# Substitutions in a nanobody directed against a RidA family protein

The target was a RidA family protein from Pseudomonadota, possibly one domain of a longer chain. Its site comprised a helical face, a neighbouring helix end and a loop. All structures and binding outcomes described here were computed, and none was measured experimentally.

Target sequence: MSAKPPLSPARVVGNLVFTSGQLARGADGAIVAGGIEAQAKQVMANLAEVLADNGCTPADVVKVTAWLTDASYGAAFNAAYREVFGEPYPARSTVVSGLLAPDALIEVEAIALKP

Starting nanobody sequence: EVQLVESGGGLVQAGGSLRLSCAASGSSFSAIISRWYRQAPGKQRELVASIVSEEYTSYVDSVKGRFTISRDNAENTLYLQMNSLKPEDTAVYYCWDFIAREGGEIYWGQGTQVTVSS

This is the structural model for those sequences.
Amino acid sequence: MSAKPPLSPARVVGNLVFTSGQLARGADGAIVAGGIEAQAKQVMANLAEVLADNGCTPADVVKVTAWLTDASYGAAFNAAYREVFGEPYPARSTVVSGLLAPDALIEVEAIALKP
Amino acid sequence: EVQLVESGGGLVQAGGSLRLSCAASGSSFSAIISRWYRQAPGKQRELVASIVSEEYTSYVDSVKGRFTISRDNAENTLYLQMNSLKPEDTAVYYCWDFIAREGGEIYWGQGTQVTVSS
């Protein structure tokens, strides 16, 4: 890679972990094929990896913010979301927005509380 | 507890092939994302290949066209077929599973050594 973007994958303040927004990047750094269903799964795995690097699991997440490029993607996002999170679910904001990466359909960030 | 166990590593001449396997035990759920990482001596661990839902694959540029990741969910086993091996591929290879239905947990294997000689 030529240059790193000016962001940290996560920042820790006290017991709180704040992740950067995760995109559905695979091993080559590109957005994975397969549309919203594959991208949502990839984003959740990338998010879980950042959380694990900071001592957290999805069960530790208290807030999720998600950006989808189209309102019709909500069902696929919820399906991937339900596979990763359980009761009690994180507080959540989900909005429709453009994303800076041209092939990206979804971006997700989380705030977790270290156990 | 879920355990991931790699096998299939070893010593091979440049240009040869190896097939790595990673068997999961202790969970009734299949991973939805699986990955292979590798770490050469003195280097940082790097992501080599990733597969989503047995179907969508991605690879680091240095292995594209030579390595193939696949997953058999019926056998709960992840594979990495490594062809046209180069000395630069020498590393400890680790499997990695994300098993979402058990609270979204990441599991690592212990690693298997691959050594490619000229």
């Amino acid at each position: 890679m030529s240059a790193k973007p000016p962001l940290s994958p996560a920042r820790v303040v006290g017991n709180l972990v704040f992740t950067s927004g995760q995109l559905a990047r695979g091993a080559d750094g590109a957005i994975v094929a397969g549309g919203i269903e594959a991208q949502a799964k990839q984003v959740m795995a990338n998010l879980a990896e950042v959380l694990a690097d900071n001592g957290c699991t999805p069960a530790d997440v208290v807030k999720v913010t998600a950006w989808l490029t189209d309102a019709s993607y909500g069902a696929a996002f919820n399906a991937a979301y339900r596979e990763v999170f359980g009761e009690p679910y994180p507080a959540r904001s989900t909005v429709v927005s453009g994303l800076l990466a041209p092939d990206a359909l979804i971006e997700v960030e989380a705030i977790a509380l270290k156990p | 507890e879920v355990q991931l166990v790699e096998s299939g590593g070893g010593l091979v001449q440049a240009g040869g092939s190896l097939r790595l396997s990673c068997a999961a035990s202790g969970s009734s759920f299949s991973a939805i994302i699986s990955r292979w990482y590798r770490q050469a001596p003195g280097k940082q661990r790097e992501l080599v290949a990733s597969i989503v839902s047995e179907e969508y694959t991605s690879y680091v540029d240095s292995v594209k066209g030579r390595f193939t990741i696949s997953r058999d969910n019926a056998e709960n086993t992840l594979y990495l077929q490594m062809n046209s091996l180069k000395p630069e591929d020498t590393a400890v290879y680790y499997c990695w599973d994300f098993i979402a239905r058990e609270g979204g947990e990441i599991y690592w294997g212990q690693g298997t050594q691959v050594t490619v000689s000229s």

Residues are numbered sequentially along each chain, without an antibody numbering scheme. In the starting model, the binder's Ile33 and Phe98 lay against the target helix around Ala45, while its Arg35 and Tyr37 engaged target Glu49. Binder Ser58 and Lys64 reached Ala27 and Asp28 in the target loop. Each trial was built on and compared with the best design so far, termed the parent.

## Trial 1: I32H+Y56F+I106V

Together, I32H+Y56F+I106V were predicted to be severely damaging. In the parent, CDR1 Ile32 had grazed target Lys41 and Glu83, CDR2 Tyr56 had covered target Ala33, Gly34 and Ala38, and CDR3 Ile106 had rested on target Ala48 and Glu49. The variant could not be placed reliably, and no single substitution could be blamed.

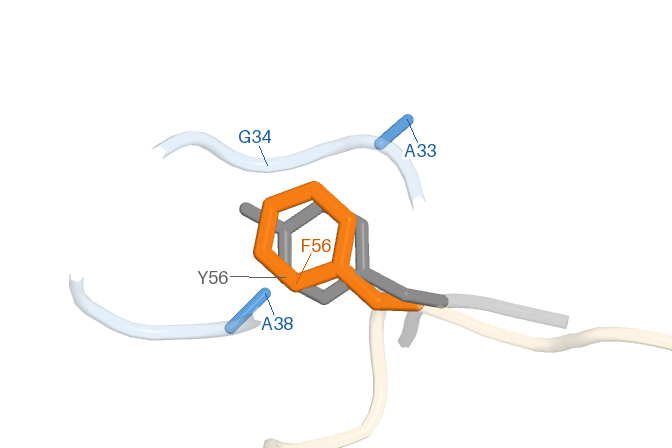
Y56F beside target Ala33, Gly34 and Ala38, with the old side chain in gray, the new one in orange and target residues in blue. Dashes in these pictures mark polar contacts in a single prediction; only those that persist from model to model count as bonds in the text.

## Trial 2: W96D

W96D was also predicted to be highly damaging, yielding no dependable complex. Trp96, at the base of CDR3, had made only marginal contact with target Ala45 and Glu49. Aspartate may have been repelled by that glutamate, or the loop may have needed the indole for support.

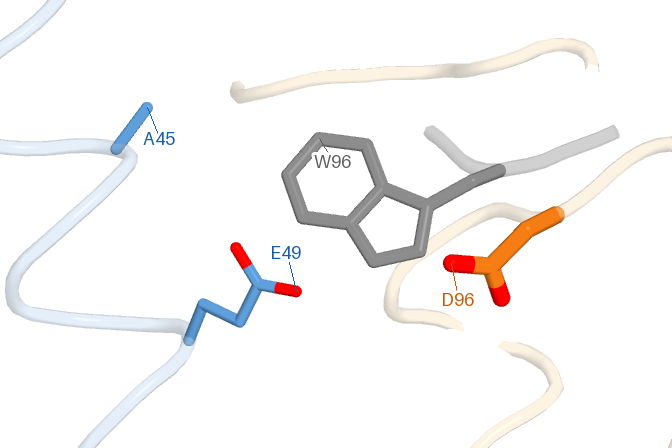
W96D with target Ala45 and Glu49.

## Trial 3: G104A

G104A was predicted to be strongly advantageous and became the parent. CDR3 Gly104 had only skimmed target Pro58 and Val84, whereas alanine packed against Val84 and formed a main-chain hydrogen bond with it. Binder Phe98 gained contact with target Pro58, although binder Ile106 lost target Glu49. The less flexible residue may have helped this loop settle against the target backbone.

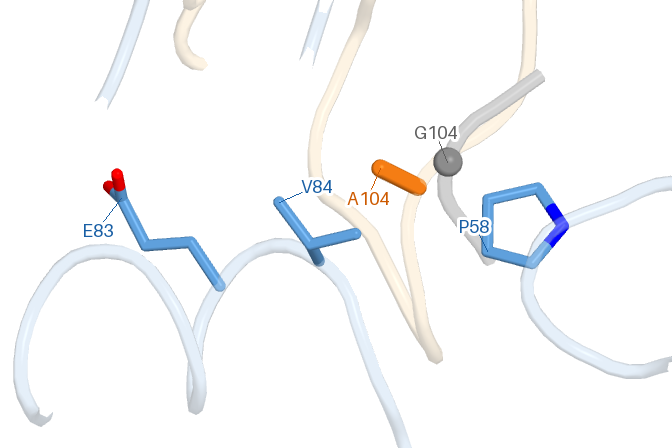
G104A with target Pro58, Glu83 and Val84.

## Trial 4: S30R+S53A+Y56G

The prediction for S30R+S53A+Y56G was one of severe damage. CDR1 Arg30 turned a faint contact with target Glu83 into a salt bridge. In CDR2, however, Ala53 lacked the serine's hydrogen bond to target Lys41, and Gly56 gave up nearly all of the tyrosine's packing. These losses, not separable here, probably outweighed the new ion pair.

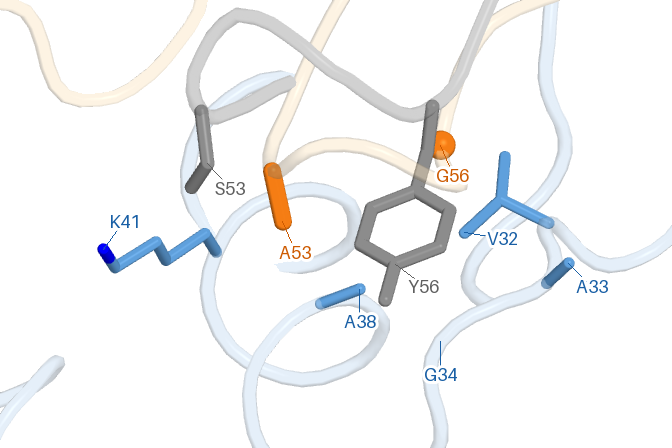
Y56G and S53A with target Ala33, Gly34, Ala38 and Lys41.

## Trial 5: I32Q

I32Q was predicted to be very damaging. Like the parent's isoleucine, the CDR1 glutamine lay against target Lys41, and it added a hydrogen bond, while binder Phe98 lost target Pro58. These modest changes did not readily explain so large a decline, but the extra polar contact evidently brought no net benefit.

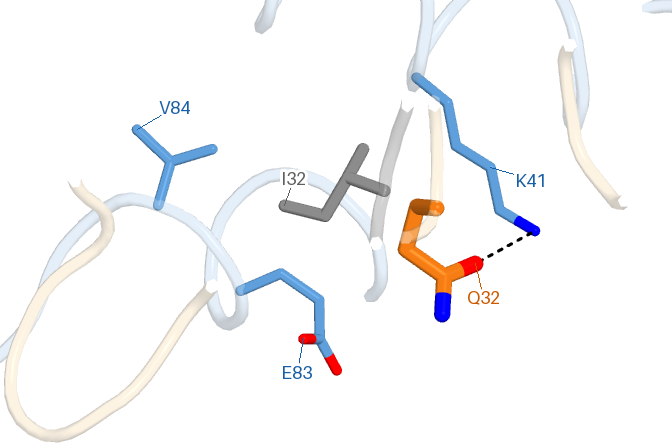
I32Q with target Lys41, Glu83 and Val84.

## Trial 6: I106Y

For I106Y, the predicted effect was again heavily damaging, and no credible binding mode emerged. CDR3 Ile106 had sat against target Ala48, where a long aromatic side chain may have been difficult to accommodate.

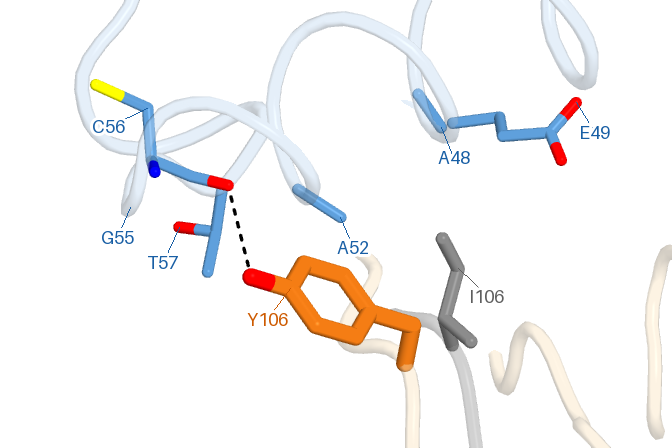
I106Y with target Ala48, Glu49 and Ala52.

## Trial 7: F98Q

F98Q was predicted to be severely damaging. The CDR3 phenylalanine had occupied a nonpolar patch formed by target Met44, Ala45, Ala48, Pro58 and Val84. With glutamine, the binder could not be positioned with confidence, consistent with a flexible amide being a poor substitute for a broad hydrophobic ring.

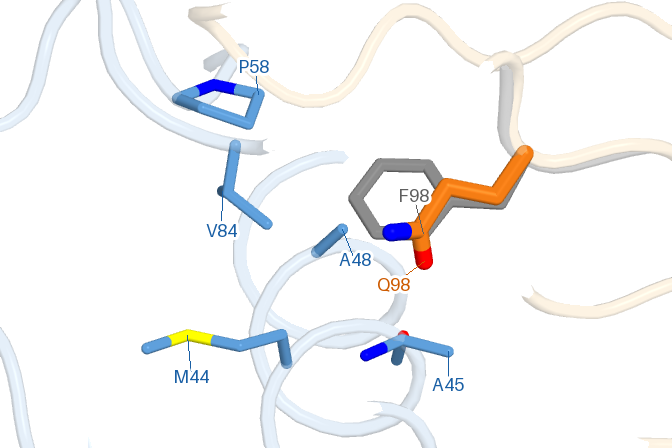
F98Q, superposed on the parent's pose, with target Met44, Ala45, Ala48, Pro58 and Val84.

## Trial 8: A104L

Enlarging the CDR3 alanine through A104L was predicted to be highly damaging, and left the complex poorly defined. Because the parent's backbone bonded directly to target Val84 here, there was probably too little room for leucine.

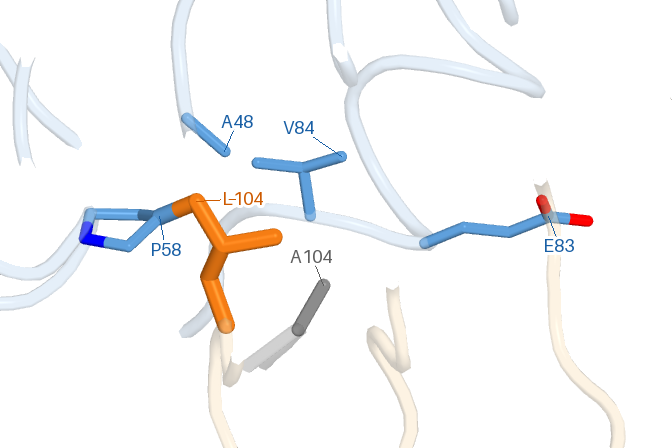
A104L with target Ala48, Pro58, Glu83 and Val84.

## Trial 9: F98M

F98M was likewise predicted to be very damaging. Of the patch that phenylalanine had covered, methionine kept only a glancing contact with target Ala48, and binder Val52 lost target Ala38. Hydrophobicity alone thus seemed insufficient, suggesting that the ring's shape mattered.

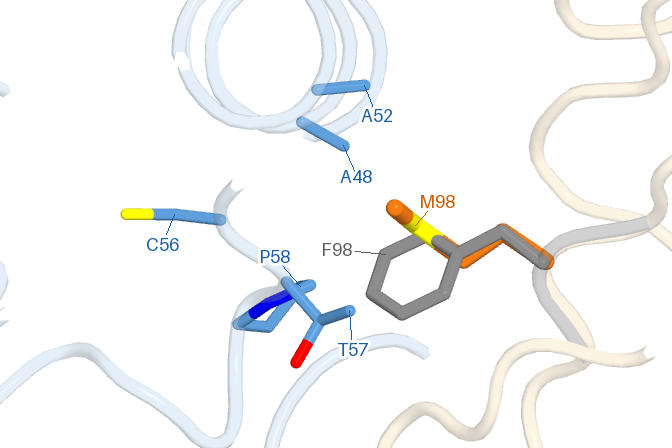
F98M, with the parent superposed on the variant's pose, near target Ala48, Ala52 and Pro58.

## Trial 10: S50I+S58W+F98L

In combination, S50I+S58W+F98L were predicted to be severely damaging, with no reliable placement. In CDR2, Ser50 had lain at the fringe of target Gln42, while Ser58 had nestled against target Gly26 and Ala27 and hydrogen-bonded to the latter's backbone. Bulky replacements may have crowded these sites, and leucine removed the ring at binder position 98, but the effects could not be separated.

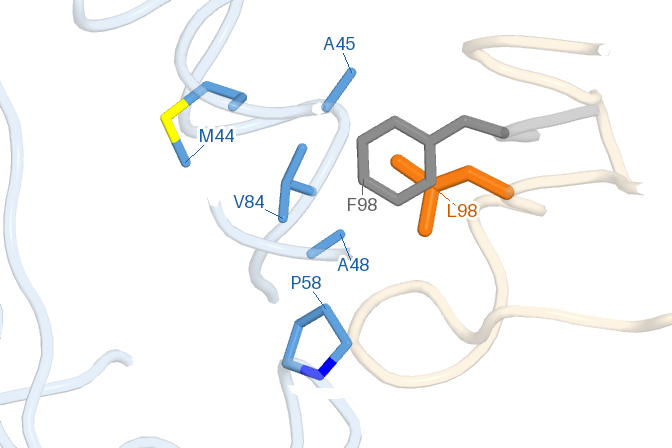
F98L with target Met44, Ala45, Ala48, Pro58 and Val84.

## Trial 11: S30R+S53D+G103P

S30R+S53D+G103P was predicted to be advantageous and was carried forward. CDR2 Asp53 replaced the serine's hydrogen bond to target Lys41 with a salt bridge and packing. CDR3 Pro103 lay against target Pro58, Ala59 and Phe85, where glycine had merely brushed the target from Glu83 to Gly86. CDR1 Arg30 paired with target Glu83 but also approached the like-charged Lys41. Both charge pairing and added packing were plausible contributors, though neither was isolated.

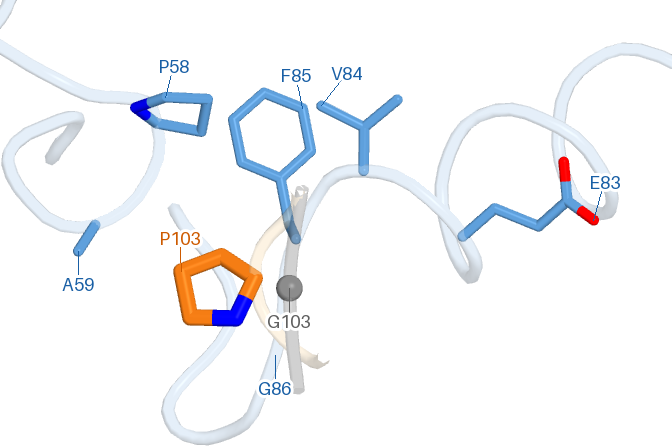
G103P with target Pro58, Ala59, Glu83, Val84, Phe85 and Gly86.

## Trial 12: P103N

P103N was predicted to be tolerated, with essentially no change, so proline was retained. The CDR3 asparagine lost target Pro58 but kept Ala59 and Phe85, and both it and binder Glu102 hydrogen-bonded to the backbone of target Gly86. Binder Arg30 also moved clear of target Lys41. These changes may have offset the lost packing, and proline's ring appeared dispensable.

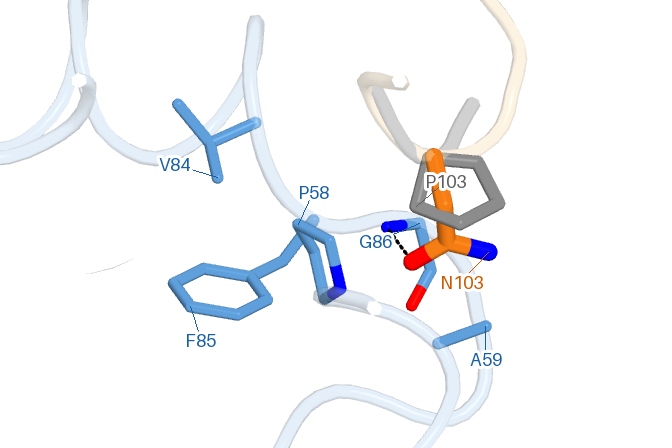
P103N with target Pro58, Ala59, Val84, Phe85 and Gly86.

## Trial 13: I33E+S58D+P103G

The set I33E+S58D+P103G was predicted to be heavily damaging and gave no trustworthy model. Glutamate put a charge where CDR1 Ile33 had packed on target Lys41, Gln42 and Ala45, and CDR2 Asp58 brought another close to target Asp28. Glycine removed the side chain at binder position 103. Since earlier parents had carried that glycine, the acidic substitutions were the likelier cause.

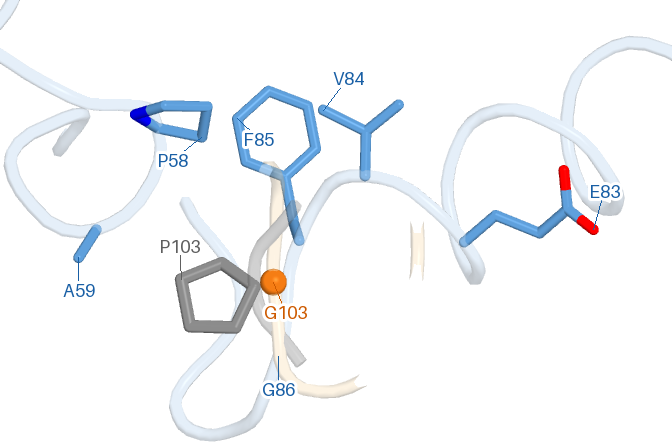
P103G, superposed on the parent's pose, with target Pro58, Ala59 and Glu83 to Gly86.

## Trial 14: I33V

Shortening a CDR1 side chain with I33V was predicted to be advantageous, and the variant became the parent. Valine kept the packing on target Lys41 and Ala45 and relinquished Gln42, which binder Val52 now contacted. The smaller branched residue may have let the neighbouring CDR2 fit more closely against the helix.

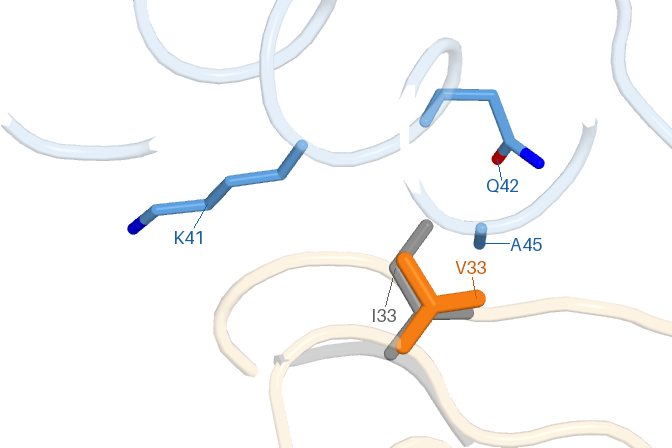
I33V with target Lys41, Gln42 and Ala45.

## Trial 15: Y56F

Y56F alone was predicted to be tolerated, performing about as well as the parent, which was kept. The CDR2 ring still covered target Ala33, Gly34 and Ala38, so the hydroxyl appeared unnecessary. This pointed to I32H or I106V as the source of the damage in trial 1, although the parent had since changed.

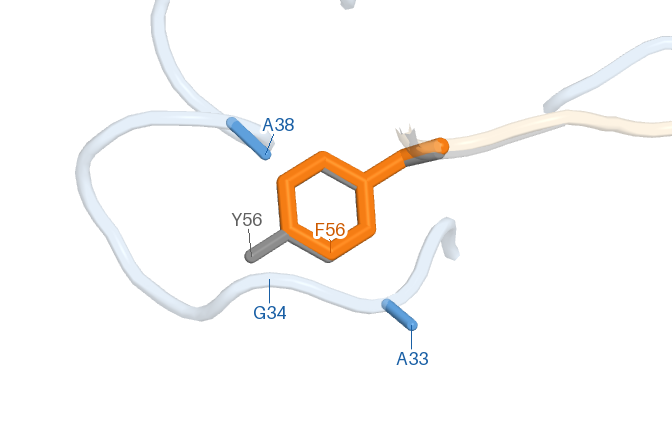
Y56F with target Ala33, Gly34 and Ala38.

## Trial 16: A104G

The reversion A104G was predicted to be neutral and was not adopted. Glycine no longer packed on target Val84 but preserved the main-chain hydrogen bond. Binder Phe98 lost target Pro58, while binder Glu102 gained packing and a backbone hydrogen bond with target Glu83. Substitutions acquired since trial 3, perhaps the adjacent Pro103, may have held CDR3 in place without alanine.

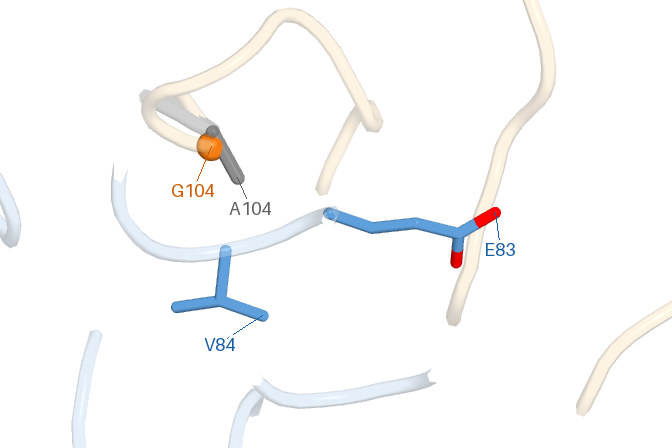
A104G with target Glu83 and Val84.

## Trial 17: V33W+R35N+R101N

V33W+R35N+R101N was predicted to be severely damaging, and no convincing complex formed. Tryptophan was probably too large for the CDR1 site against target Lys41 and Ala45. Binder Arg35 had hydrogen-bonded to target Asn46 and formed a salt bridge with Glu49, an ion pair that asparagine could not make. CDR3 Arg101 had been peripheral to target Glu83. Individual contributions remained unresolved.

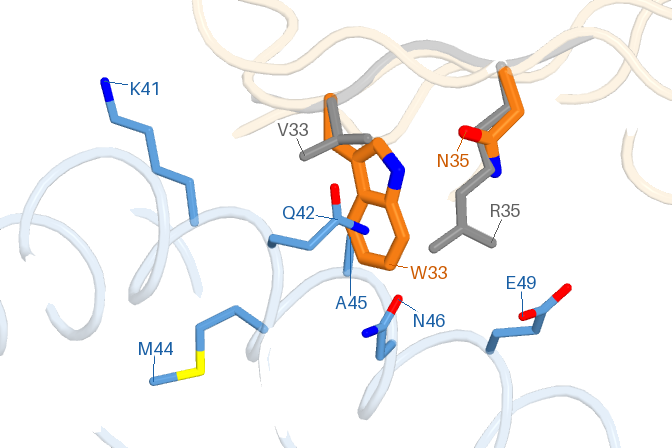
V33W and R35N, superposed on the parent's pose, with target Lys41, Gln42, Ala45, Asn46 and Glu49.

## The resulting design

The best design, from trial 14, carried S30R+I33V+S53D+G103P+G104A. Its interface was modelled with confidence, and it was predicted to bind far better than the starting nanobody. In this model, binder Arg30 remained near target Lys41 but lacked its salt bridge to Glu83, leaving its value uncertain.

Final nanobody sequence: EVQLVESGGGLVQAGGSLRLSCAASGSSFRAIVSRWYRQAPGKQRELVASIVDEEYTSYVDSVKGRFTISRDNAENTLYLQMNSLKPEDTAVYYCWDFIAREPAEIYWGQGTQVTVSS

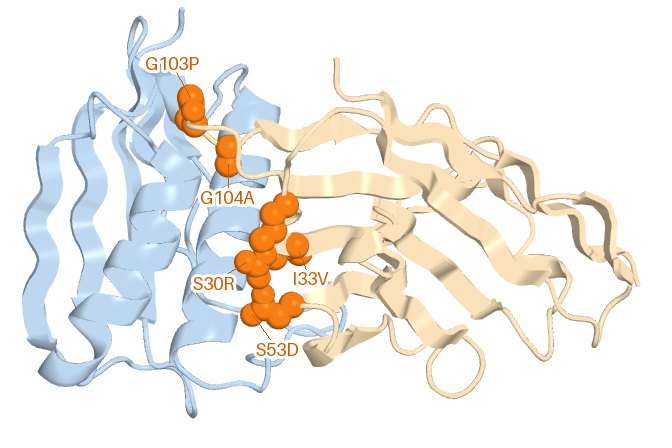
The final complex, with the target in pale blue, the binder in pale orange and side chains differing from the start as orange spheres.

## What the target favored

The predictions favored a nonpolar core, with binder Phe98 on the patch around target Met44, Ala48 and Val84, flanked by isoleucines at binder positions 32 and 106 and a compact valine at 33. Tyrosine and phenylalanine served equally at position 56. In CDR3, position 104 needed to stay small, apparently so that its backbone could bond to target Val84, while position 103 accepted proline or asparagine.

Around this core, the best models paired binder Asp53 with target Lys41, binder Arg35 and Tyr37 with target Glu49, binder Ser58 with the backbone of target Ala27, and binder Lys64 with target Asp28, although none of these pairings was tested alone. The predictions argued against replacing Phe98, adding bulk at binder positions 104 or 106, and introducing glutamine at 32 or aspartate at 96. Less certainly, because they came only in combinations, large or acidic residues at binder positions 33 and 58 were also disfavored.